# Side-chain requirements of a nanobody against a rhodanese-like protein

A binder to this site on the rhodanese-like domain-containing protein from Devosia sp. faces a chemically mixed surface. Leucines lie beside charged side chains and loops with exposed backbone, so covering the nonpolar groups risks stripping water from polar ones. All structures and effects described here come from computation, and none from experiment.

Target sequence: MTDLMLPLGEFVAHPDRYVLIDVRDESEFSEQHIAGAIHRPLSMLAAETLRIPDDKLPVAVCGKGGGRSAEAAARLRIAGLHGALWLERGTAGWYQARQGI

Starting nanobody sequence: QVQLQESGGGLVQPGGSLRLSCAASGRTSPLYTMGWFRQAPGKGREFVASILPPVSSTDYTDSVKGRFTISRDNAKNTMYLQMNNLKPEDTATYYCARARPNRPWTLVESYIHWGQGTQVTVSS

Folding the sequences together gives this model.
Amino acid sequence: MTDLMLPLGEFVAHPDRYVLIDVRDESEFSEQHIAGAIHRPLSMLAAETLRIPDDKLPVAVCGKGGGRSAEAAARLRIAGLHGALWLERGTAGWYQARQGI
Amino acid sequence: QVQLQESGGGLVQPGGSLRLSCAASGRTSPLYTMGWFRQAPGKGREFVASILPPVSSTDYTDSVKGRFTISRDNAKNTMYLQMNNLKPEDTATYYCARARPNRPWTLVESYIHWGQGTQVTVSS
Repeated sequence: MTDLMLPLGEFVAHPDRYVLIDVRDESEFSEQHIAGAIHRPLSMLAAETLRIPDDKLPVAVCGKGGGRSAEAAARLRIAGLHGALWLERGTAGWYQARQGI
Repeated sequence: QVQLQESGGGLVQPGGSLRLSCAASGRTSPLYTMGWFRQAPGKGREFVASILPPVSSTDYTDSVKGRFTISRDNAKNTMYLQMNNLKPEDTATYYCARARPNRPWTLVESYIHWGQGTQVTVSS
């Protein structure tokens, strides 16, 4: 699954290349999420409900990376979004990077 | 406008090696899938290998696994195909190509930009 992982640094440097899809539960998303992420809990994830521009890649996001987001990326690829990835270190990693850690 | 130019083809003996290059110029994007296809006389273009740029994920047709290695140098906008232990059945015109993100990378139909091809001939 690490070959489906988008490095956090790539996302931080070029966020406009990606569409983030936060696959955590509603309470997790409402408490804290990466600004601009589309919310689709994993249990309700359906590729046909997503609008991914032809020049961007969908990137699944969970709390710490892997887990739900890796599963989501795999499902999206099977459903025809062949470039789907998941974000290294997830939402927690994003906020840690903004703090310089 | 994107232009792709292959180089590195030639005549080699069975067991030999070649390294193909595909230089991209014009408006390029690091998110496009890059691939190699080949075409023997009288046959259609067949998938050989692909690389998905941001994560360097690779895929190969079964007959070249373990012998061919695809790689990319984003700074030079160049893709490579290292071909080792070449066999007569590898004889073909080799084409580099690129496809928009999120397209099936093993299908010819996904690729919107193509090079003109470079000949590889494996013969004793």

Numbering is sequential along each chain and follows no antibody scheme. At the start, the nanobody's CDR1 lies against target Arg17, Tyr18 and Leu57, its CDR2 against target Leu85, and its CDR3 against the target loops around Asp55 and His82. Each step makes substitutions in the reference, meaning the best nanobody so far.

## 1. Glycine in place of Pro101

Pro101, in CDR3, rests against target Asp55 and Leu57. Glycine here is predicted to weaken binding, and the reference stands. Its backbone forms a hydrogen bond with that of target Gly83, but both proline contacts disappear, and binder Asn102 leaves target Leu81. The new bond probably cannot repay the lost packing and rigidity.

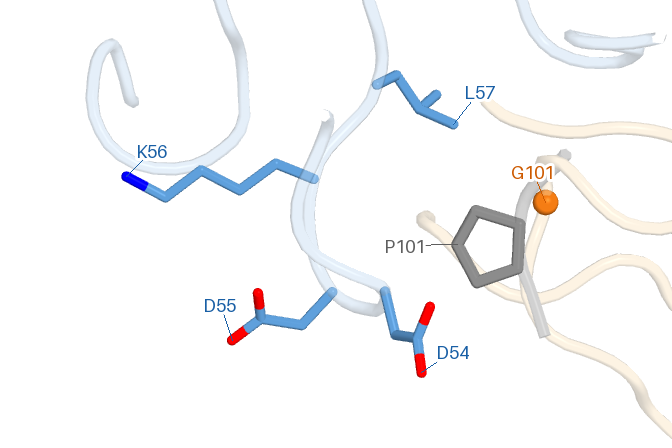
Glycine (orange) in place of Pro101 (gray), with target Asp54, Asp55, Lys56 and Leu57 in blue. In every panel, a dashed line is a polar contact in that particular model; the text goes by what most predictions agree on, which may be fewer bonds.

## 2. Isoleucine in place of Pro54

In CDR2, Pro54 only grazes target Leu6, Tyr18, Leu57 and Leu85. Isoleucine leaves predicted binding about the same and is not kept. It reaches target Glu10, while binder Pro101 loses contact with target Leu57, so a gain and a loss may cancel.

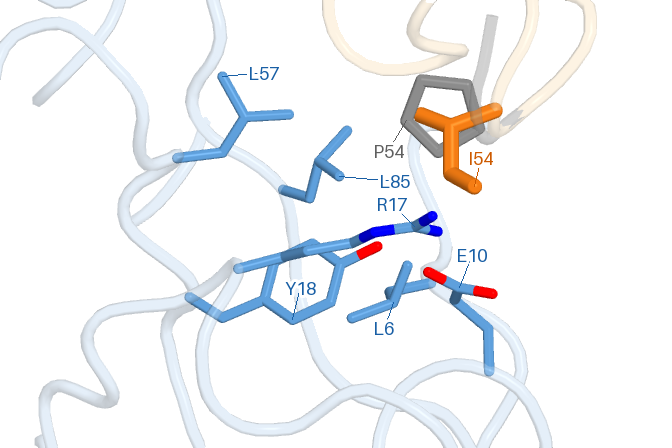
Isoleucine in place of Pro54, among target Leu6, Glu10, Tyr18, Leu57 and Leu85.

## 3. Aspartate in place of Arg103

Arg103 of CDR3 makes marginal contact with target Asp54 and His82. The aspartate variant is expected to be a weaker binder, so arginine stays. Only a faint contact with His82 remains, and reversing the charge plausibly turns attraction to Asp54 into repulsion.

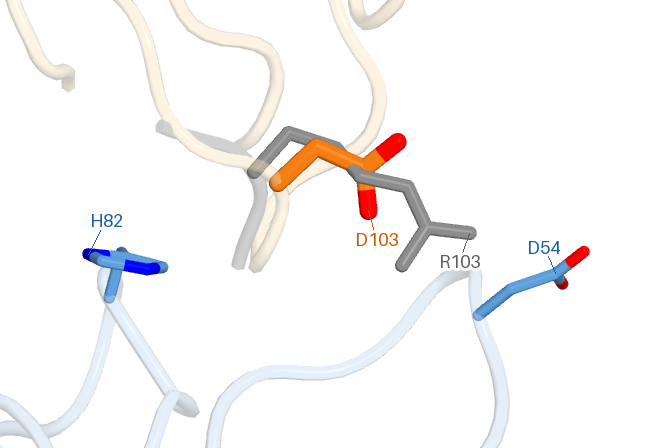
Aspartate in place of Arg103, with target Asp54 and His82.

## 4. Valine in place of Pro101

This substitution exchanges the ring lying on target Asp55 and Leu57 for a branched side chain of similar size. It is predicted to weaken binding and is set aside. Valine keeps the Leu57 contact but not the one with Asp55, which suggests that nonpolar bulk cannot replace proline's shape or backbone constraint.

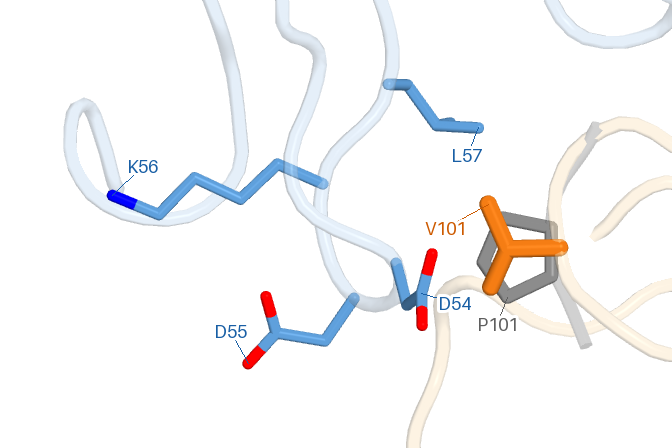
Valine in place of Pro101, beside the target segment from Asp54 to Leu57.

## 5. Asparagine in place of Pro104

Pro104, further along CDR3, sits against target His82. With asparagine, the nanobody is expected to be a stronger binder, and it becomes the reference. The new residue meets the same histidine, so the contacts do not explain the gain. A small polar group or a freer backbone may suit this position.

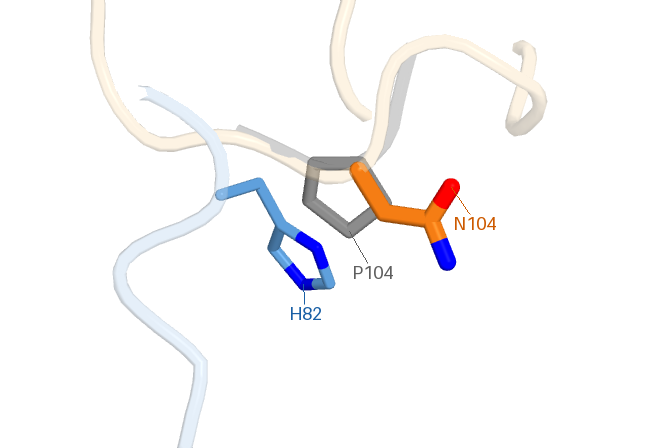
Asparagine in place of Pro104, next to target His82.

## 6. Histidine in place of Leu31

In the new reference, Leu31 of CDR1 contacts target Arg17, Tyr18, Lys56 and Leu57. Histidine makes little difference to predicted binding, and leucine is retained. The ring still lies on Arg17 and Leu57 and forms a hydrogen bond to the backbone of target Asp55, perhaps offsetting the lost packing. Elsewhere, binder Val55 gains target Leu4, and binder Pro54 loses target Leu85.

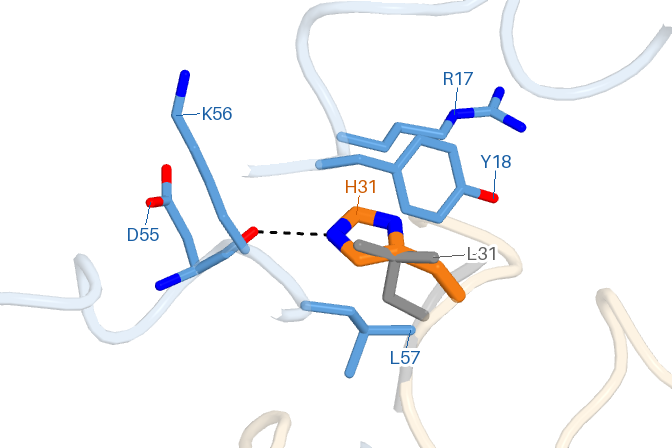
Histidine in place of Leu31, with target Arg17, Tyr18, Asp55, Lys56 and Leu57.

## 7. Valine in place of Pro54

Pro54 rests on target Leu85 in the reference. Valine is predicted to strengthen binding and is carried forward. It meets Glu10 on a target helix, and its neighbour Val55 gains target Leu6, although binder Pro101 loses target Leu57.

Isoleucine also reached Glu10 without benefit, so that contact alone is an unlikely explanation. The smaller valine may seat CDR2 better, though the two were tested on different references.

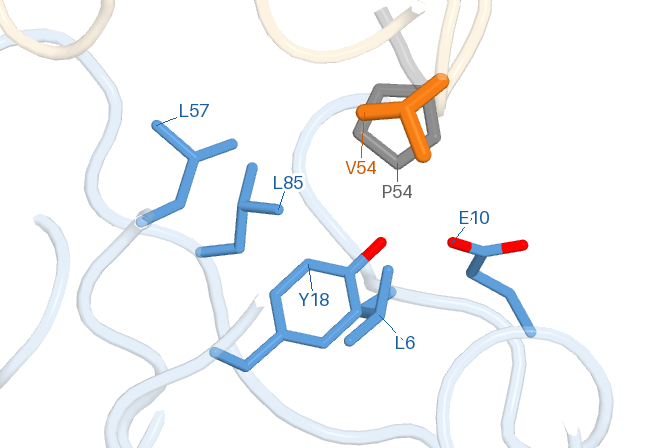
Valine in place of Pro54, among target Leu6, Glu10, Tyr18, Leu57 and Leu85.

## 8. Tyrosine in place of Asn104

Asn104 lies against target His82. The tyrosine variant is expected to be a much weaker binder and is discarded. The His82 contact persists, but binder Pro101 separates from target Asp55, as though accommodating the large ring displaces another part of CDR3.

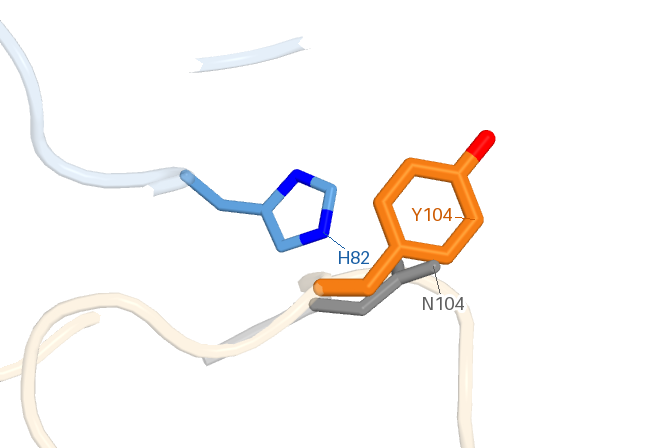
Tyrosine in place of Asn104, next to target His82.

## 9. Arginine in place of Ser57 and leucine in place of Asn102

Ser57 of CDR2 brushes target Asp3 and Leu4. Asn102 of CDR3 forms hydrogen bonds to the target backbone at Lys56 and Gly83, lies against target Pro58 and Leu81, and shares a backbone-to-backbone hydrogen bond with target His82. Together, the substitutions are predicted to weaken binding greatly, and neither is kept.

Leu102 contacts target Ile52, Pro58 and Leu81 but makes none of those hydrogen bonds. Arg57 reaches target Leu4 while bringing its positive charge near target Arg77. Unpaired backbone groups, repulsion or both could be responsible.

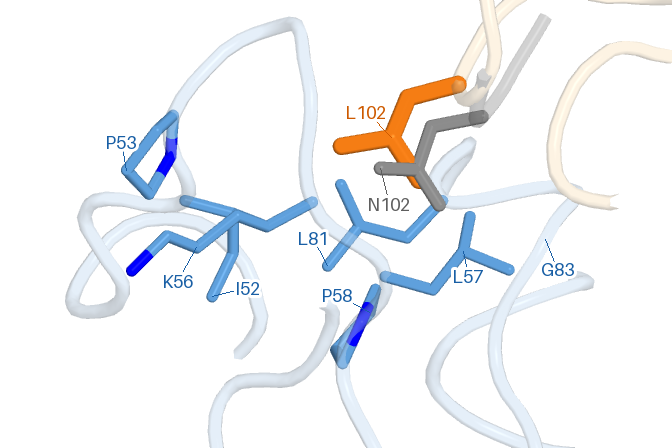
Leucine in place of Asn102, with target Ile52, Lys56, Pro58, Leu81 and Gly83.

## 10. Glycine in place of Leu31

Leu31 now spans target Arg17, Tyr18 and Leu57. Removing its side chain is predicted to weaken binding, so the reference is unchanged. Glycine scarcely reaches Leu57, and although binder Pro101 regains that residue, binder Val55 loses target Leu6. Since histidine was tolerated, this patch seems to need a side chain large enough to cover it.

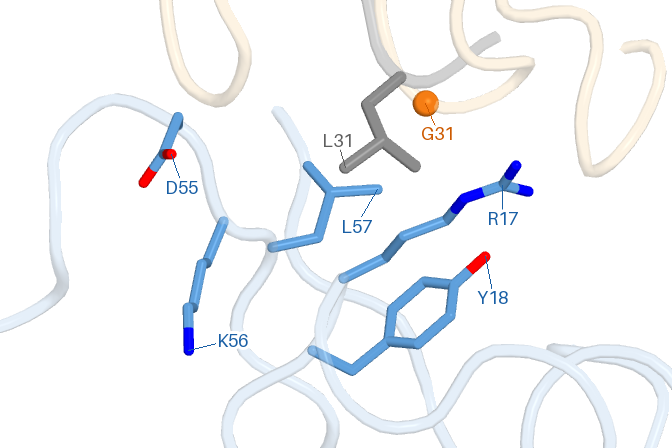
Glycine in place of Leu31, facing target Arg17, Tyr18 and Leu57.

## 11. Aspartate in place of Asn104

Here the amide beside target His82 becomes a carboxylate of nearly the same shape. Binding is expected to be essentially unchanged, and asparagine stays. Aspartate preserves the His82 contact. Taken with the tyrosine result, this suggests that size matters more here than the added charge.

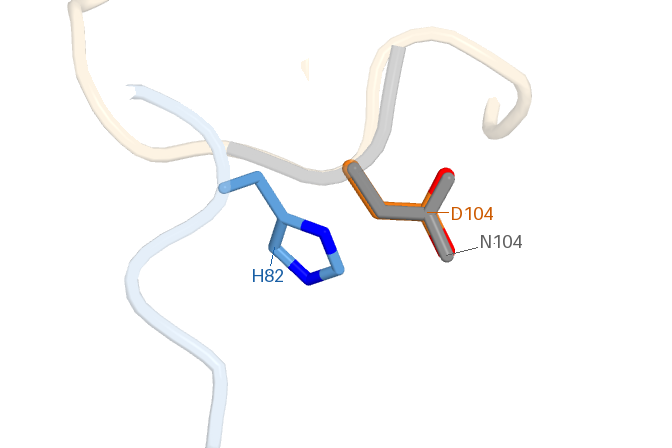
Aspartate in place of Asn104, next to target His82.

## 12. Histidine in place of Arg103

In the current reference, Arg103 forms a salt bridge with target Asp54. A weaker binder is expected with histidine, which is not adopted. The bridge is gone, leaving only a glancing contact with target His82. As in step 3, the likely cost is the loss of a positive charge that can reach Asp54.

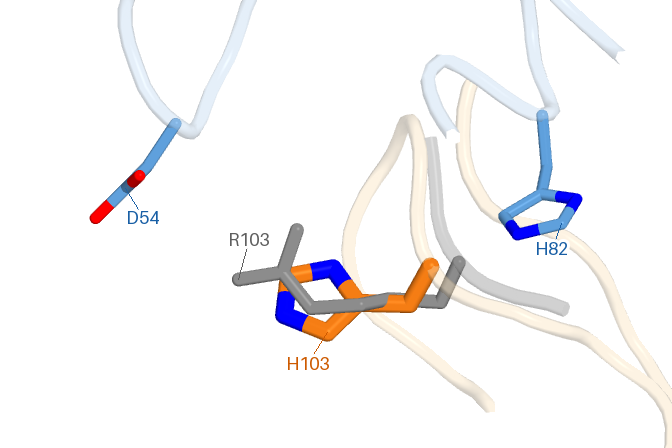
Histidine in place of Arg103, with target Asp54 and His82.

## 13. Isoleucine in place of Ser57 and serine in place of Asn102

Ser57 lies at the fringe of target Asp3 and Leu4, while Asn102 bonds to the target backbone at Lys56, His82 and Gly83. This pair is predicted to weaken binding sharply, and the reference holds.

Ile57 settles on target Leu4, and binder Pro101 regains target Leu57, but Ser102 keeps only loose contacts. Serine is probably too short to bridge the two target loops. Loss of Asn102 is the suspect shared with step 9, although neither step isolates it.

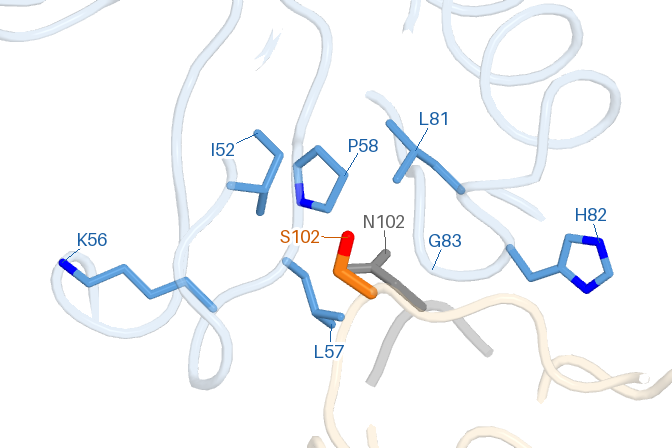
Serine in place of Asn102, with target Lys56, Pro58, Leu81, His82 and Gly83.

## 14. Histidine in place of Ser57 and lysine in place of Thr106

Ser57 hardly engages target Asp3 and Leu4, and Thr106 of CDR3 has no persistent target contact. The double variant is expected to be a stronger binder, and both substitutions enter the reference.

His57 rests on target Leu4, Lys106 finds no stable partner, and binder Pro101 recovers target Leu57. Better coverage of these leucines may help, but an indirect effect of the lysine is possible, so neither substitution can be credited alone.

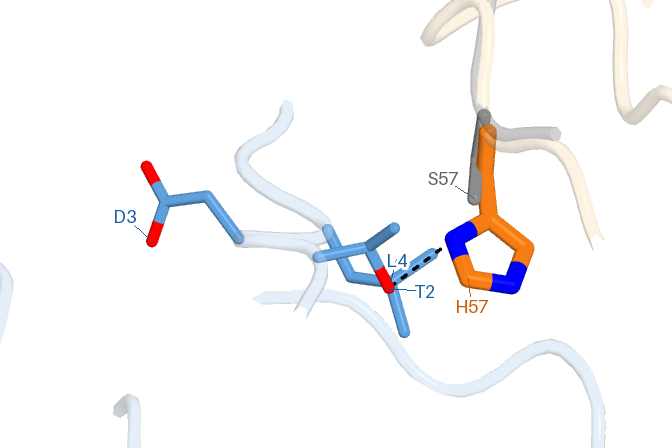
Histidine in place of Ser57, beside target Thr2, Asp3 and Leu4.

## 15. Glycine in place of Pro101 and valine in place of Ile112

Pro101 again contacts both target Asp55 and Leu57, whereas Ile112 of CDR3 has no regular partner on the target. The combination is predicted to weaken binding severely and is dropped. Gly101 merely skims target Asp54, and Val112 remains unengaged. Binder Asn102 gains a backbone-to-backbone hydrogen bond with target His82 but loses its bond to target Gly83, suggesting that the loop shifts.

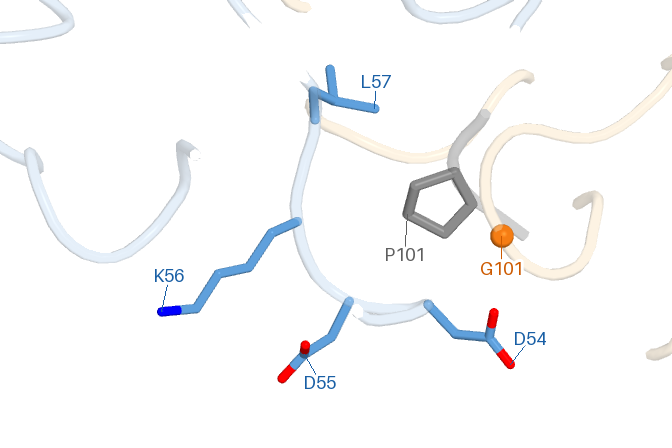
Glycine in place of Pro101, with target Asp54, Asp55, Lys56 and Leu57.

## 16. Glycine in place of Pro101 and valine in place of Leu107

The proline on target Asp55 and Leu57 is now replaced along with Leu107, another CDR3 residue without lasting target contact. The result is expected to be a far weaker binder and is not retained. Gly101 only grazes target Asp54, and Val107 finds no steady partner. Binder Trp105 gains target Gly83, but binder Asn102 loses its hydrogen bond there and its contact with target Pro58. The shared glycine is the likelier cause.

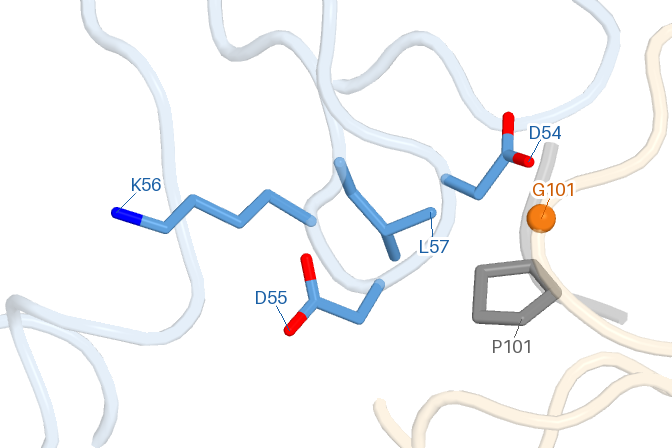
Glycine in place of Pro101, near the target segment from Asp54 to Leu57.

## 17. Glycine in place of Pro101

This step changes only the proline that lies on target Asp55 and Leu57. Glycine alone is predicted to weaken binding greatly, and proline stays. Gly101 forms a backbone hydrogen bond with target Gly83, while binder Asn102 loses its own bond to that residue.

Glycine is therefore enough to account for steps 15 and 16. All three variants lose the same Asn102 bond, which survived the milder setback of step 1, so proline probably helps to position its neighbour.

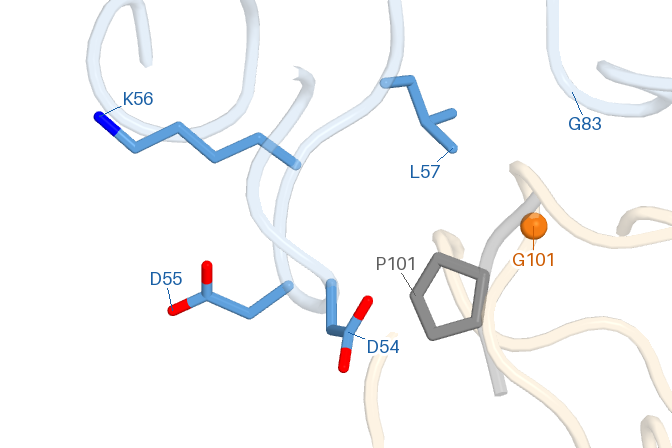
Glycine in place of Pro101, with target Asp54 to Leu57 and Gly83.

## 18. Tyrosine in place of His57

His57 of CDR2 lies on target Leu4. No appreciable change in binding is predicted with tyrosine, and histidine remains. Tyrosine keeps Leu4 and adds target Asp3, suggesting that either ring covers the leucine and that the extra reach contributes little.

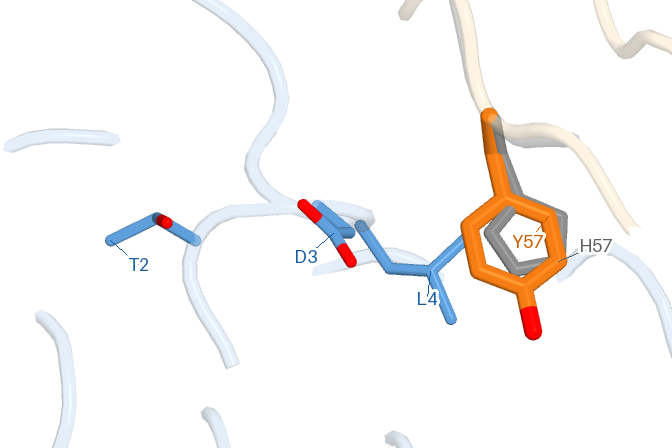
Tyrosine in place of His57, beside target Thr2, Asp3 and Leu4.

## The final design and what the target favors

The best design is the reference established in step 14: QVQLQESGGGLVQPGGSLRLSCAASGRTSPLYTMGWFRQAPGKGREFVASILPVVSHTDYTDSVKGRFTISRDNAKNTMYLQMNNLKPEDTATYYCARARPNRNWKLVESYIHWGQGTQVTVSS

It carries valine in place of Pro54, histidine in place of Ser57, asparagine in place of Pro104 and lysine in place of Thr106. It is expected to be a much stronger binder than the starting nanobody, and its interface is modelled with confidence.

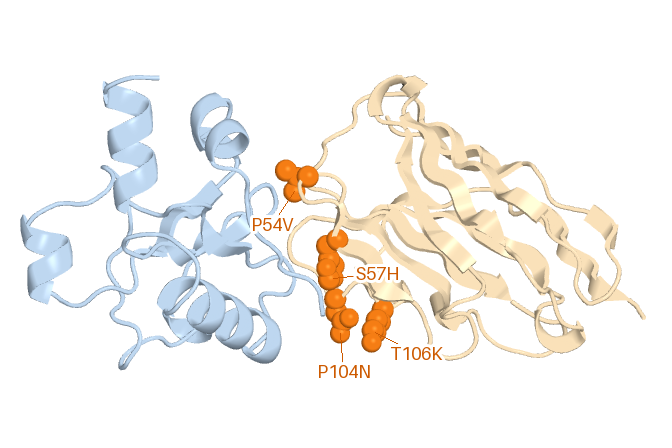
The final complex, with the target in pale blue, the nanobody in pale orange and the side chains that differ from the start as orange spheres.

The predictions favor a CDR3 fitted closely to two target loops. On the binder, this means proline at 101 against target Asp55 and Leu57, and arginine at 103 within reach of target Asp54. Asparagine appears best at 102, where it bonds to the target backbone at His82 and Gly83, although it was replaced only in paired substitutions. A small polar residue, asparagine or aspartate, suits position 104. It shares target His82 with binder Trp105, which was never varied.

In the other binder loops, the predictions favor moderate bulk. Leucine or histidine at 31 covers target Arg17 and Leu57. Valine at 54 meets target Glu10, while the adjacent Val55 covers target Leu4, Leu6 and Leu85. Histidine and tyrosine serve about equally at 57, over target Leu4, though both were assessed only alongside binder Lys106.

The predictions disfavor glycine or valine at binder position 101, removal of the side chain at 31, loss of the positive charge at 103 and a bulky aromatic ring at 104. They also suggest that added nonpolar contact is a poor exchange for the hydrogen bonds that Asn102 makes to the target backbone.